# Binding a TonB domain along its hydrophobic face and strand edge

The surface covered here, on a TonB C-terminal domain-containing protein from Novosphingobium, has three parts: an alanine-rich helix, a proline-rich loop and an exposed strand edge. An 80-residue minibinder lays its first helix against the first two and pairs its first strand with the third. All structures and binding outcomes here are predictions, with no experiment behind them.

Target sequence: MVCRPAGLGLTGTVRLAFRLDETGAPTHAQVVGPSGMAMLDRAALQALRRAAPFPAPPEDMRPGIEDFEVEIRFG

Starting binder: MSEKEKESLASFLLALFARMLMIIRELKRLGAEKIIISVTFKTKDGRRRYSVSVETKFEESEEEFLRKAREAIKELIKRL

Each mutant is made from the current lead, initially the starting binder. Substitutions always refer to the binder.

## The hydrophobic face

K42F leaves computed binding about the same. Binder K42, on the first strand, only grazes the target. Phenylalanine rests against target D67, an acidic partner with little to offer a nonpolar ring.

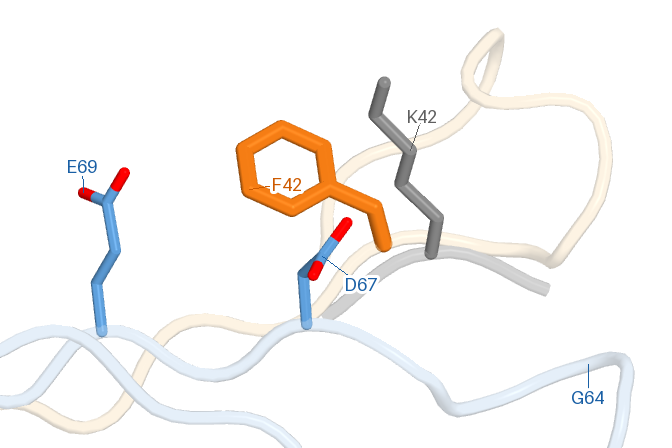
K42F near target G64, D67 and E69, with the old side chain gray, the new one orange and target residues blue. Only one of the repeated predictions is pictured each time, with dashes for its possible hydrogen bonds; the description keeps to bonds found in a majority of the models.

F12L, G31I and T43N together rank lower. Binder F12, on the helix, spreads across target P55 through P58 and reaches L20, I65 and F68. Leucine keeps only target P57. That loss may outweigh the contact between binder I31 and target L10, though no substitution is isolated.

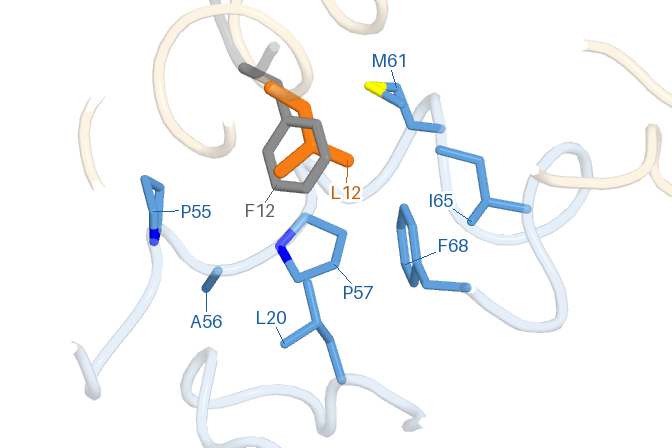
F12L among target L20, P55, P57 and F68.

With F12M, L16A and I23K, the modelled interface deteriorates. Binder M12 retains only target P55 and F68, A16 offers less surface to target F54, and K23 brings a charge beside target A47, R50 and A51. Each plausibly weakens the helix's hydrophobic fit.

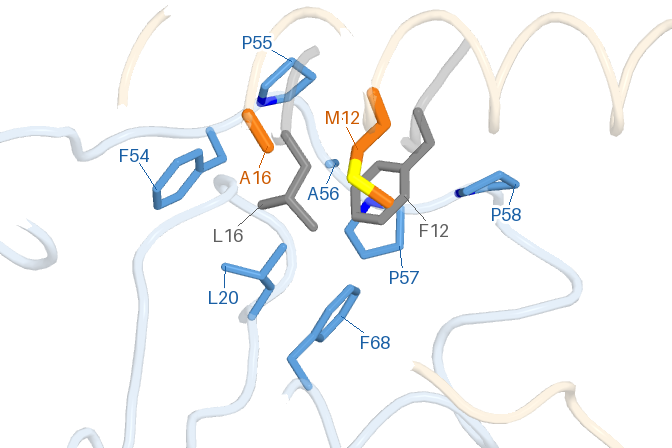
F12M and L16A beside target F54, P55 and F68.

L16F ranks higher and becomes the current lead. Leucine at this helix position touches target F54, whereas phenylalanine also reaches F18, L20 and F68, apparently filling a largely aromatic hollow. The pose shifts, and the mutant comes out ahead despite losing backbone hydrogen bonds from binder K34 to target G75 and from binder I36 to target R73.

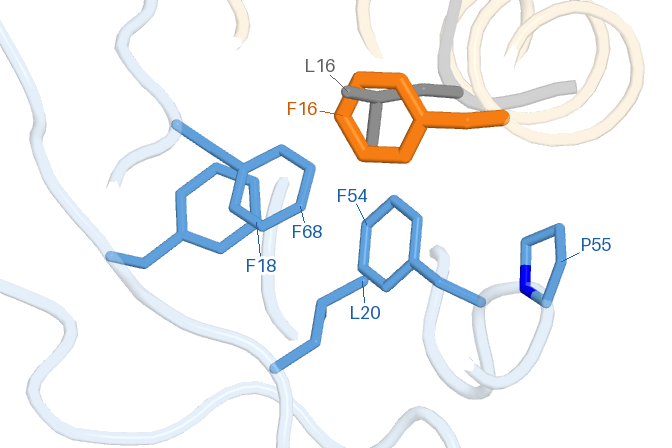
L16F among target F18, L20, F54 and F68.

## The strand edge and the neighbouring helix

M22F, K34R and I35L make no appreciable difference to computed binding. Binder F22 meets target A51 as methionine does. In a shifted pose, binder position 34 moves its backbone hydrogen bond from target R73 to G75, and position 35 trades target I72 for F74.

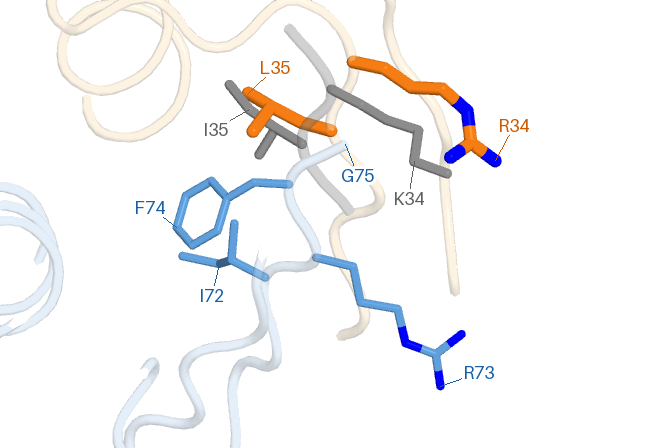
K34R and I35L along target I72 through G75, with the old binder laid onto the new pose.

I35L alone also ranks level with the lead. The pose again shifts, and the side chain again leaves target I72 for F74, seemingly an even exchange of hydrophobic partners.

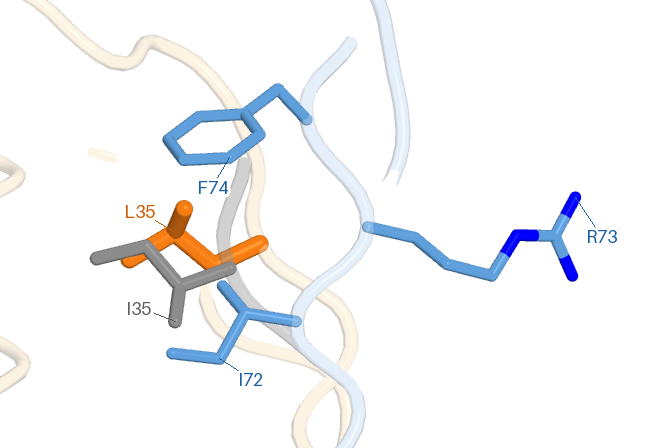
I35L near target I72, R73 and F74, with the old binder laid onto the new pose.

For I23V, K34R and F41L, computed binding goes up, and all three are carried forward. Binder V23 keeps target A47 while giving up L48, A51 and F54. On the binder strand, R34 bonds to the backbone of target G75, replacing a lysine that sits close to the likewise positive target R73. Binder L41 keeps target I65 and swaps M61 for F68. Helix and strand may settle better together, but the credit cannot be divided.

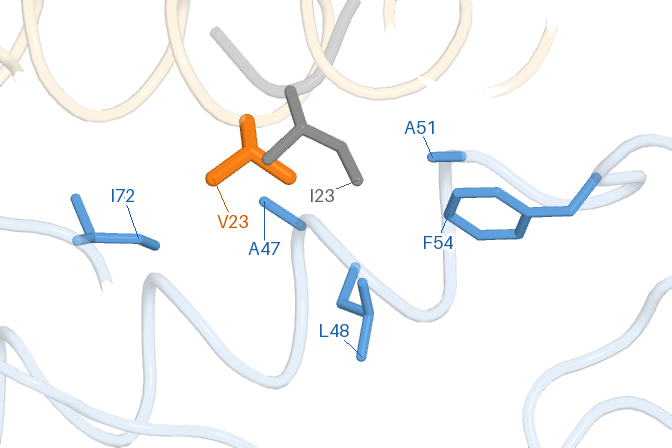
I23V facing target A47, L48, A51 and F54.

E59D leaves the ranking essentially unchanged. Neither acid makes a lasting target contact from this binder loop.

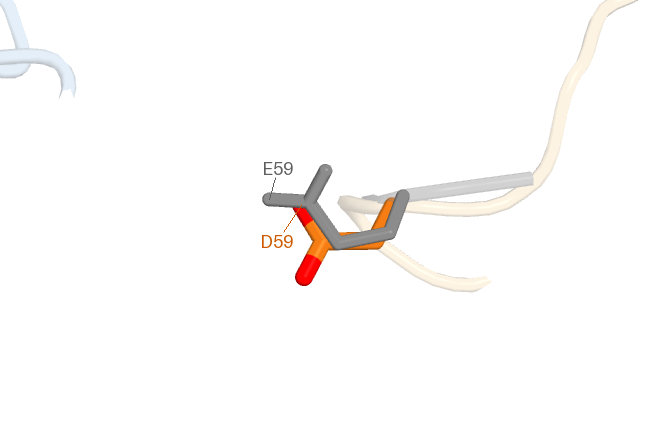
E59D, with the old binder laid onto the new pose and no target residue close enough to draw.

## The proline-rich loop and its surroundings

Combining E5L, F12W and L27M sends computed binding down. Binder W12 adds hydrogen bonds to the backbone of target P55 and A56, and M27 adds contacts with target A43 and A44. However, binder E5 lies against target M61 and hydrogen-bonds to the backbone of R62, and leucine does neither. Losing that anchor may outweigh the gains.

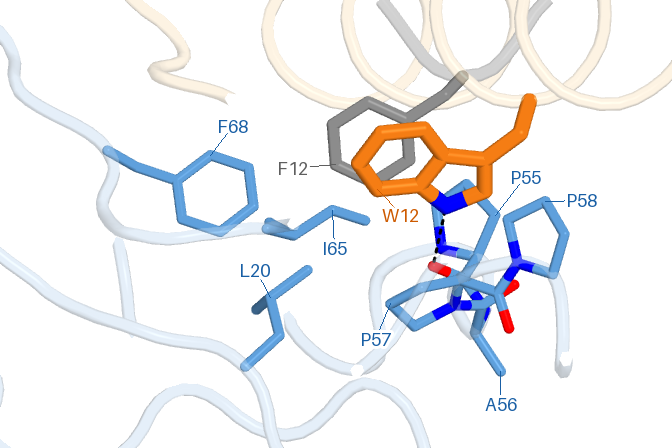
F12W beside target P55 through P58, I65 and F68.

E5A, V23I and L41F rank far lower. Alanine also loses the hydrogen bond to target R62, while the other two substitutions restore starting residues: binder I23 regains target L48 and A51, and F41 leaves target F68 for M61. The lost anchor, the reversions or both could account for the drop.

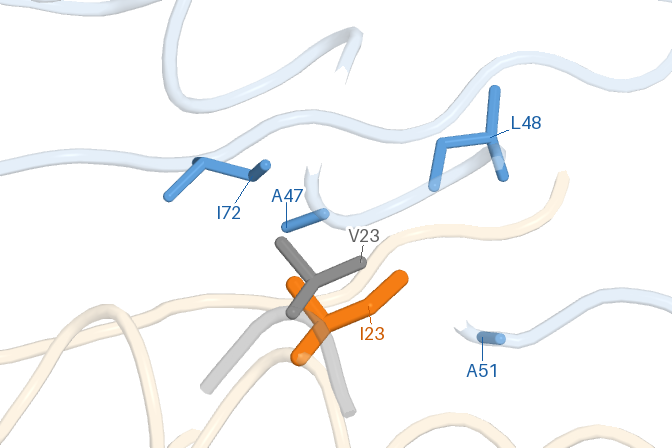
V23I facing target A47, L48 and A51.

With S8E, F12W and V23L, the modelled interface holds steady. Binder S8 hydrogen-bonds to target D60, whereas glutamate puts a like charge beside it. In possible compensation, binder W12 again bonds to the target loop's backbone, and L23 extends to target L48, A51 and V70. Tryptophan can therefore be accommodated, at least in this company.

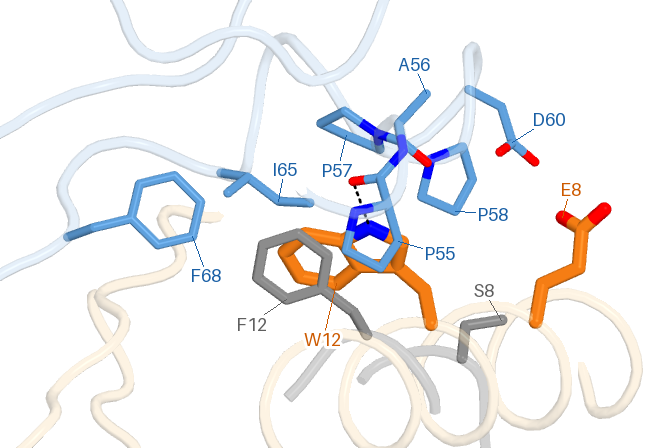
F12W and S8E along target P55 through P58 and D60.

I35P, I36V and D45M make computed binding fall sharply. Binder V36 keeps its backbone bond to target R73, P35 is as peripheral as the isoleucine it replaces, and M45 loses the loop's contact with target P63. These contacts hardly explain so large a fall. Proline lacks a backbone NH and fits strands poorly, so it may unsettle the binder itself.

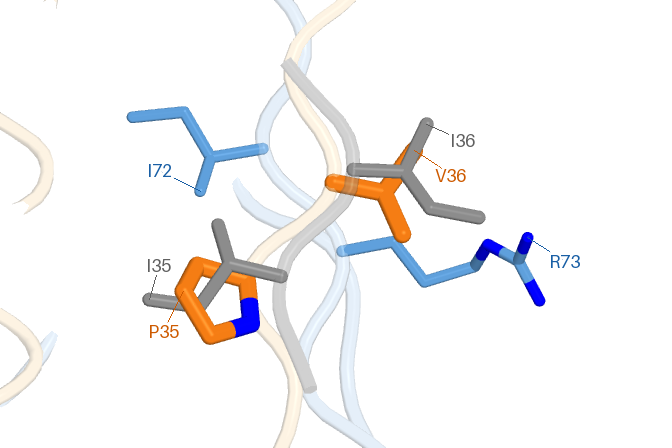
I36V and I35P beside target I72 and R73.

The mutant carrying F12V, A32S and T40A ranks about the same. Binder V12 keeps only target P55 and P58, while S32 gains contact with target F74 and a hydrogen bond to the G75 backbone. Binder A40 preserves the backbone pairing with target E69. A smaller residue at binder position 12 is tolerated here, perhaps because of the gains elsewhere.

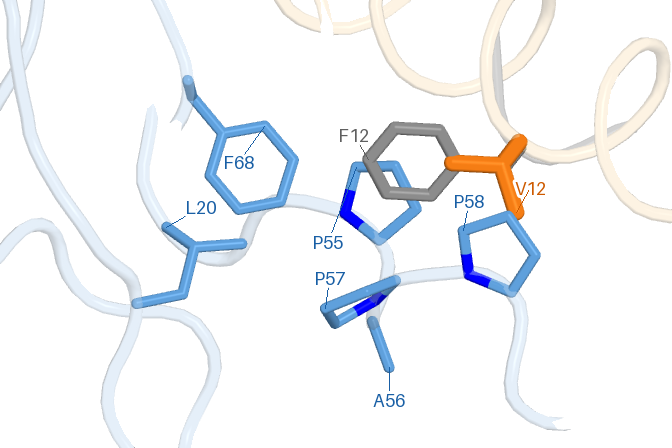
F12V near target P55, P58 and F68.

## The target helix and the adjoining strand

E26D, S51T and F58K leave computed binding where it is. Binder D26 stays against target A47 and forms a salt bridge with R50, while the other two positions have no lasting target contact. The bridge may earn little because water competes for both charges.

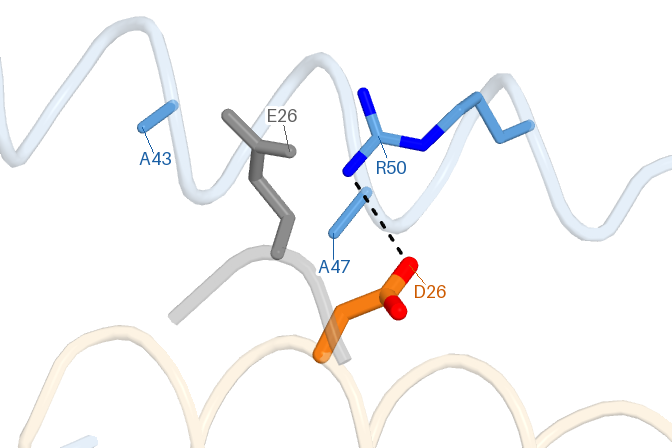
E26D beside target A43, A47 and R50.

V23L, L41F and K42E roughly tie with the lead. Binder L23 adds target L48 and V70, while F41 exchanges target I65 and F68 for M61 and E66. Binder E42 loses lysine's backbone bonds to target E66 and D67 and its salt bridge with E69. Gains and losses may cancel, and restoring binder F41 evidently need not cause a drop.

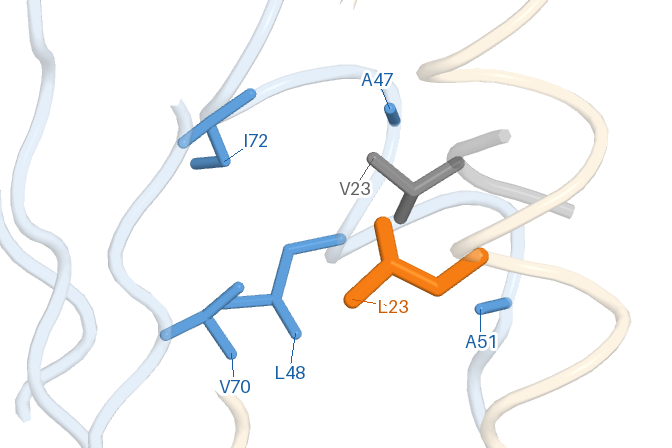
V23L among target A47, L48, A51 and V70.

F12H, F16N and S38H rank lower. Binder H12 and N16 both hydrogen-bond to target E66, but give up most of the nonpolar contacts, including target F18, F54 and P55. The backbone bond at binder position 38 also moves from target E71 to E69. The polar bonds are probably poor compensation for the lost hydrophobic burial.

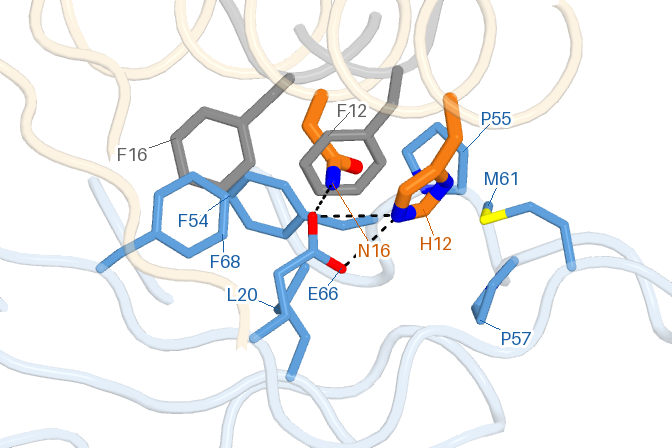
F12H and F16N near target F54, P57, E66 and F68.

M22F on its own has no clear effect on the ranking. Either side chain touches just target A51, so the ring finds no additional partner.

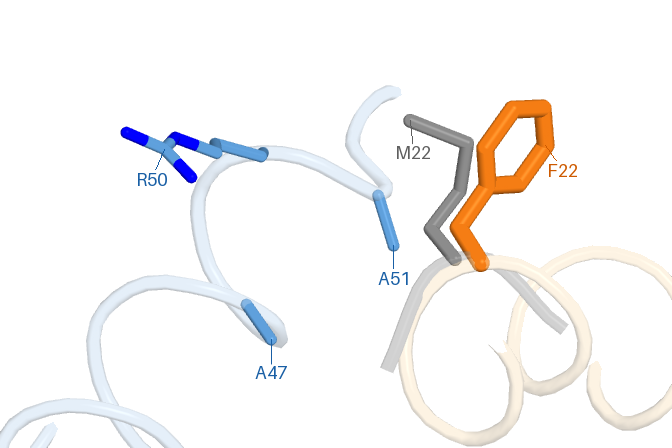
M22F beside target A47, R50 and A51.

With R19F, the modelled interface deteriorates severely. Binder R19 reaches from its helix to hydrogen-bond with the backbone of target A51, A52 and P53, where the target helix ends. Phenylalanine still touches target A51 and F54 but cannot donate hydrogen bonds. Binder F12 also loses target P55, and binder V23 loses target A47, suggesting that arginine seats the whole helix.

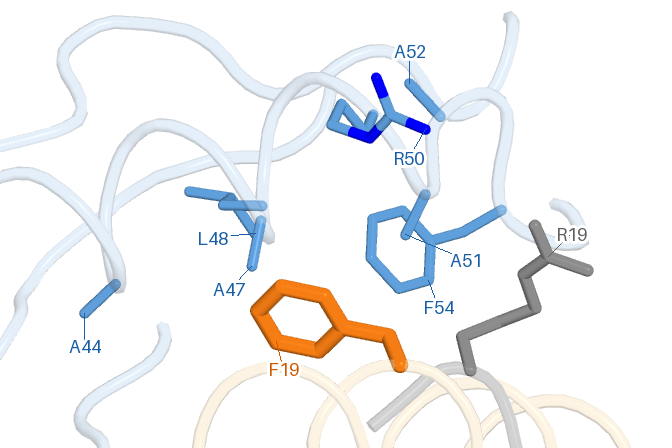
R19F near target A51, A52 and F54.

E7A, I35L and K42I raise computed binding, giving a new lead. Binder position 7 remains clear of the target, while L35 gains target F74. Binder I42 keeps the backbone bonds to target E66 and D67, and lies against E69 in place of the salt bridge. Since I35L alone is neutral in an earlier lead, the gain may depend on its companions or on the changed background.

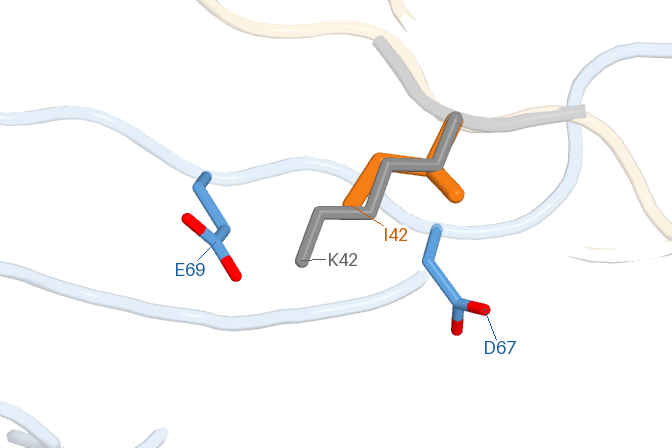
K42I beside target D67 and E69.

## What this surface wants from a binder

The best design ranks far above the start and carries E7A, L16F, I23V, K34R, I35L, F41L and K42I. Its interface is predicted with confidence.

Final binder: MSEKEKASLASFLLAFFARMLMVIRELKRLGAERLIISVTLITKDGRRRYSVSVETKFEESEEEFLRKAREAIKELIKRL

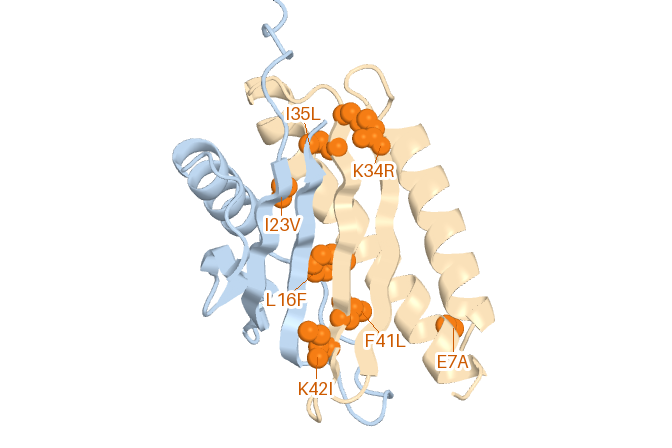
The final complex, with the target pale blue, the binder pale orange and side chains that differ from the start as orange spheres.

The predictions favor a hydrophobic helix face secured by polar anchors. The clearest evidence, from single substitutions, supports phenylalanine at binder position 16, among target F18, F54 and F68, and arginine at 19, bonded to the backbone at the end of the target helix. Binder F12 covers the target's prolines, though tryptophan and valine are tolerated in some combinations. Binder E5 looks worth keeping, since both mutants that replace it rank lower, albeit with other substitutions present. Valine or leucine suits binder position 23.

Along the strand, the predictions favor extended backbone pairing, with binder positions 34, 36, 38, 40 and 42 running from target G75 back to E66. The best combination has arginine at 34, leucines at 35 and 41, and isoleucine at 42.

They disfavor a nonpolar ring in place of binder R19 and, on evidence from combined substitutions, proline in the pairing strand or polar residues at binder positions 12, 16 and 23. Extra bulk at binder position 22 or an added salt bridge at the rim brings no clear predicted gain.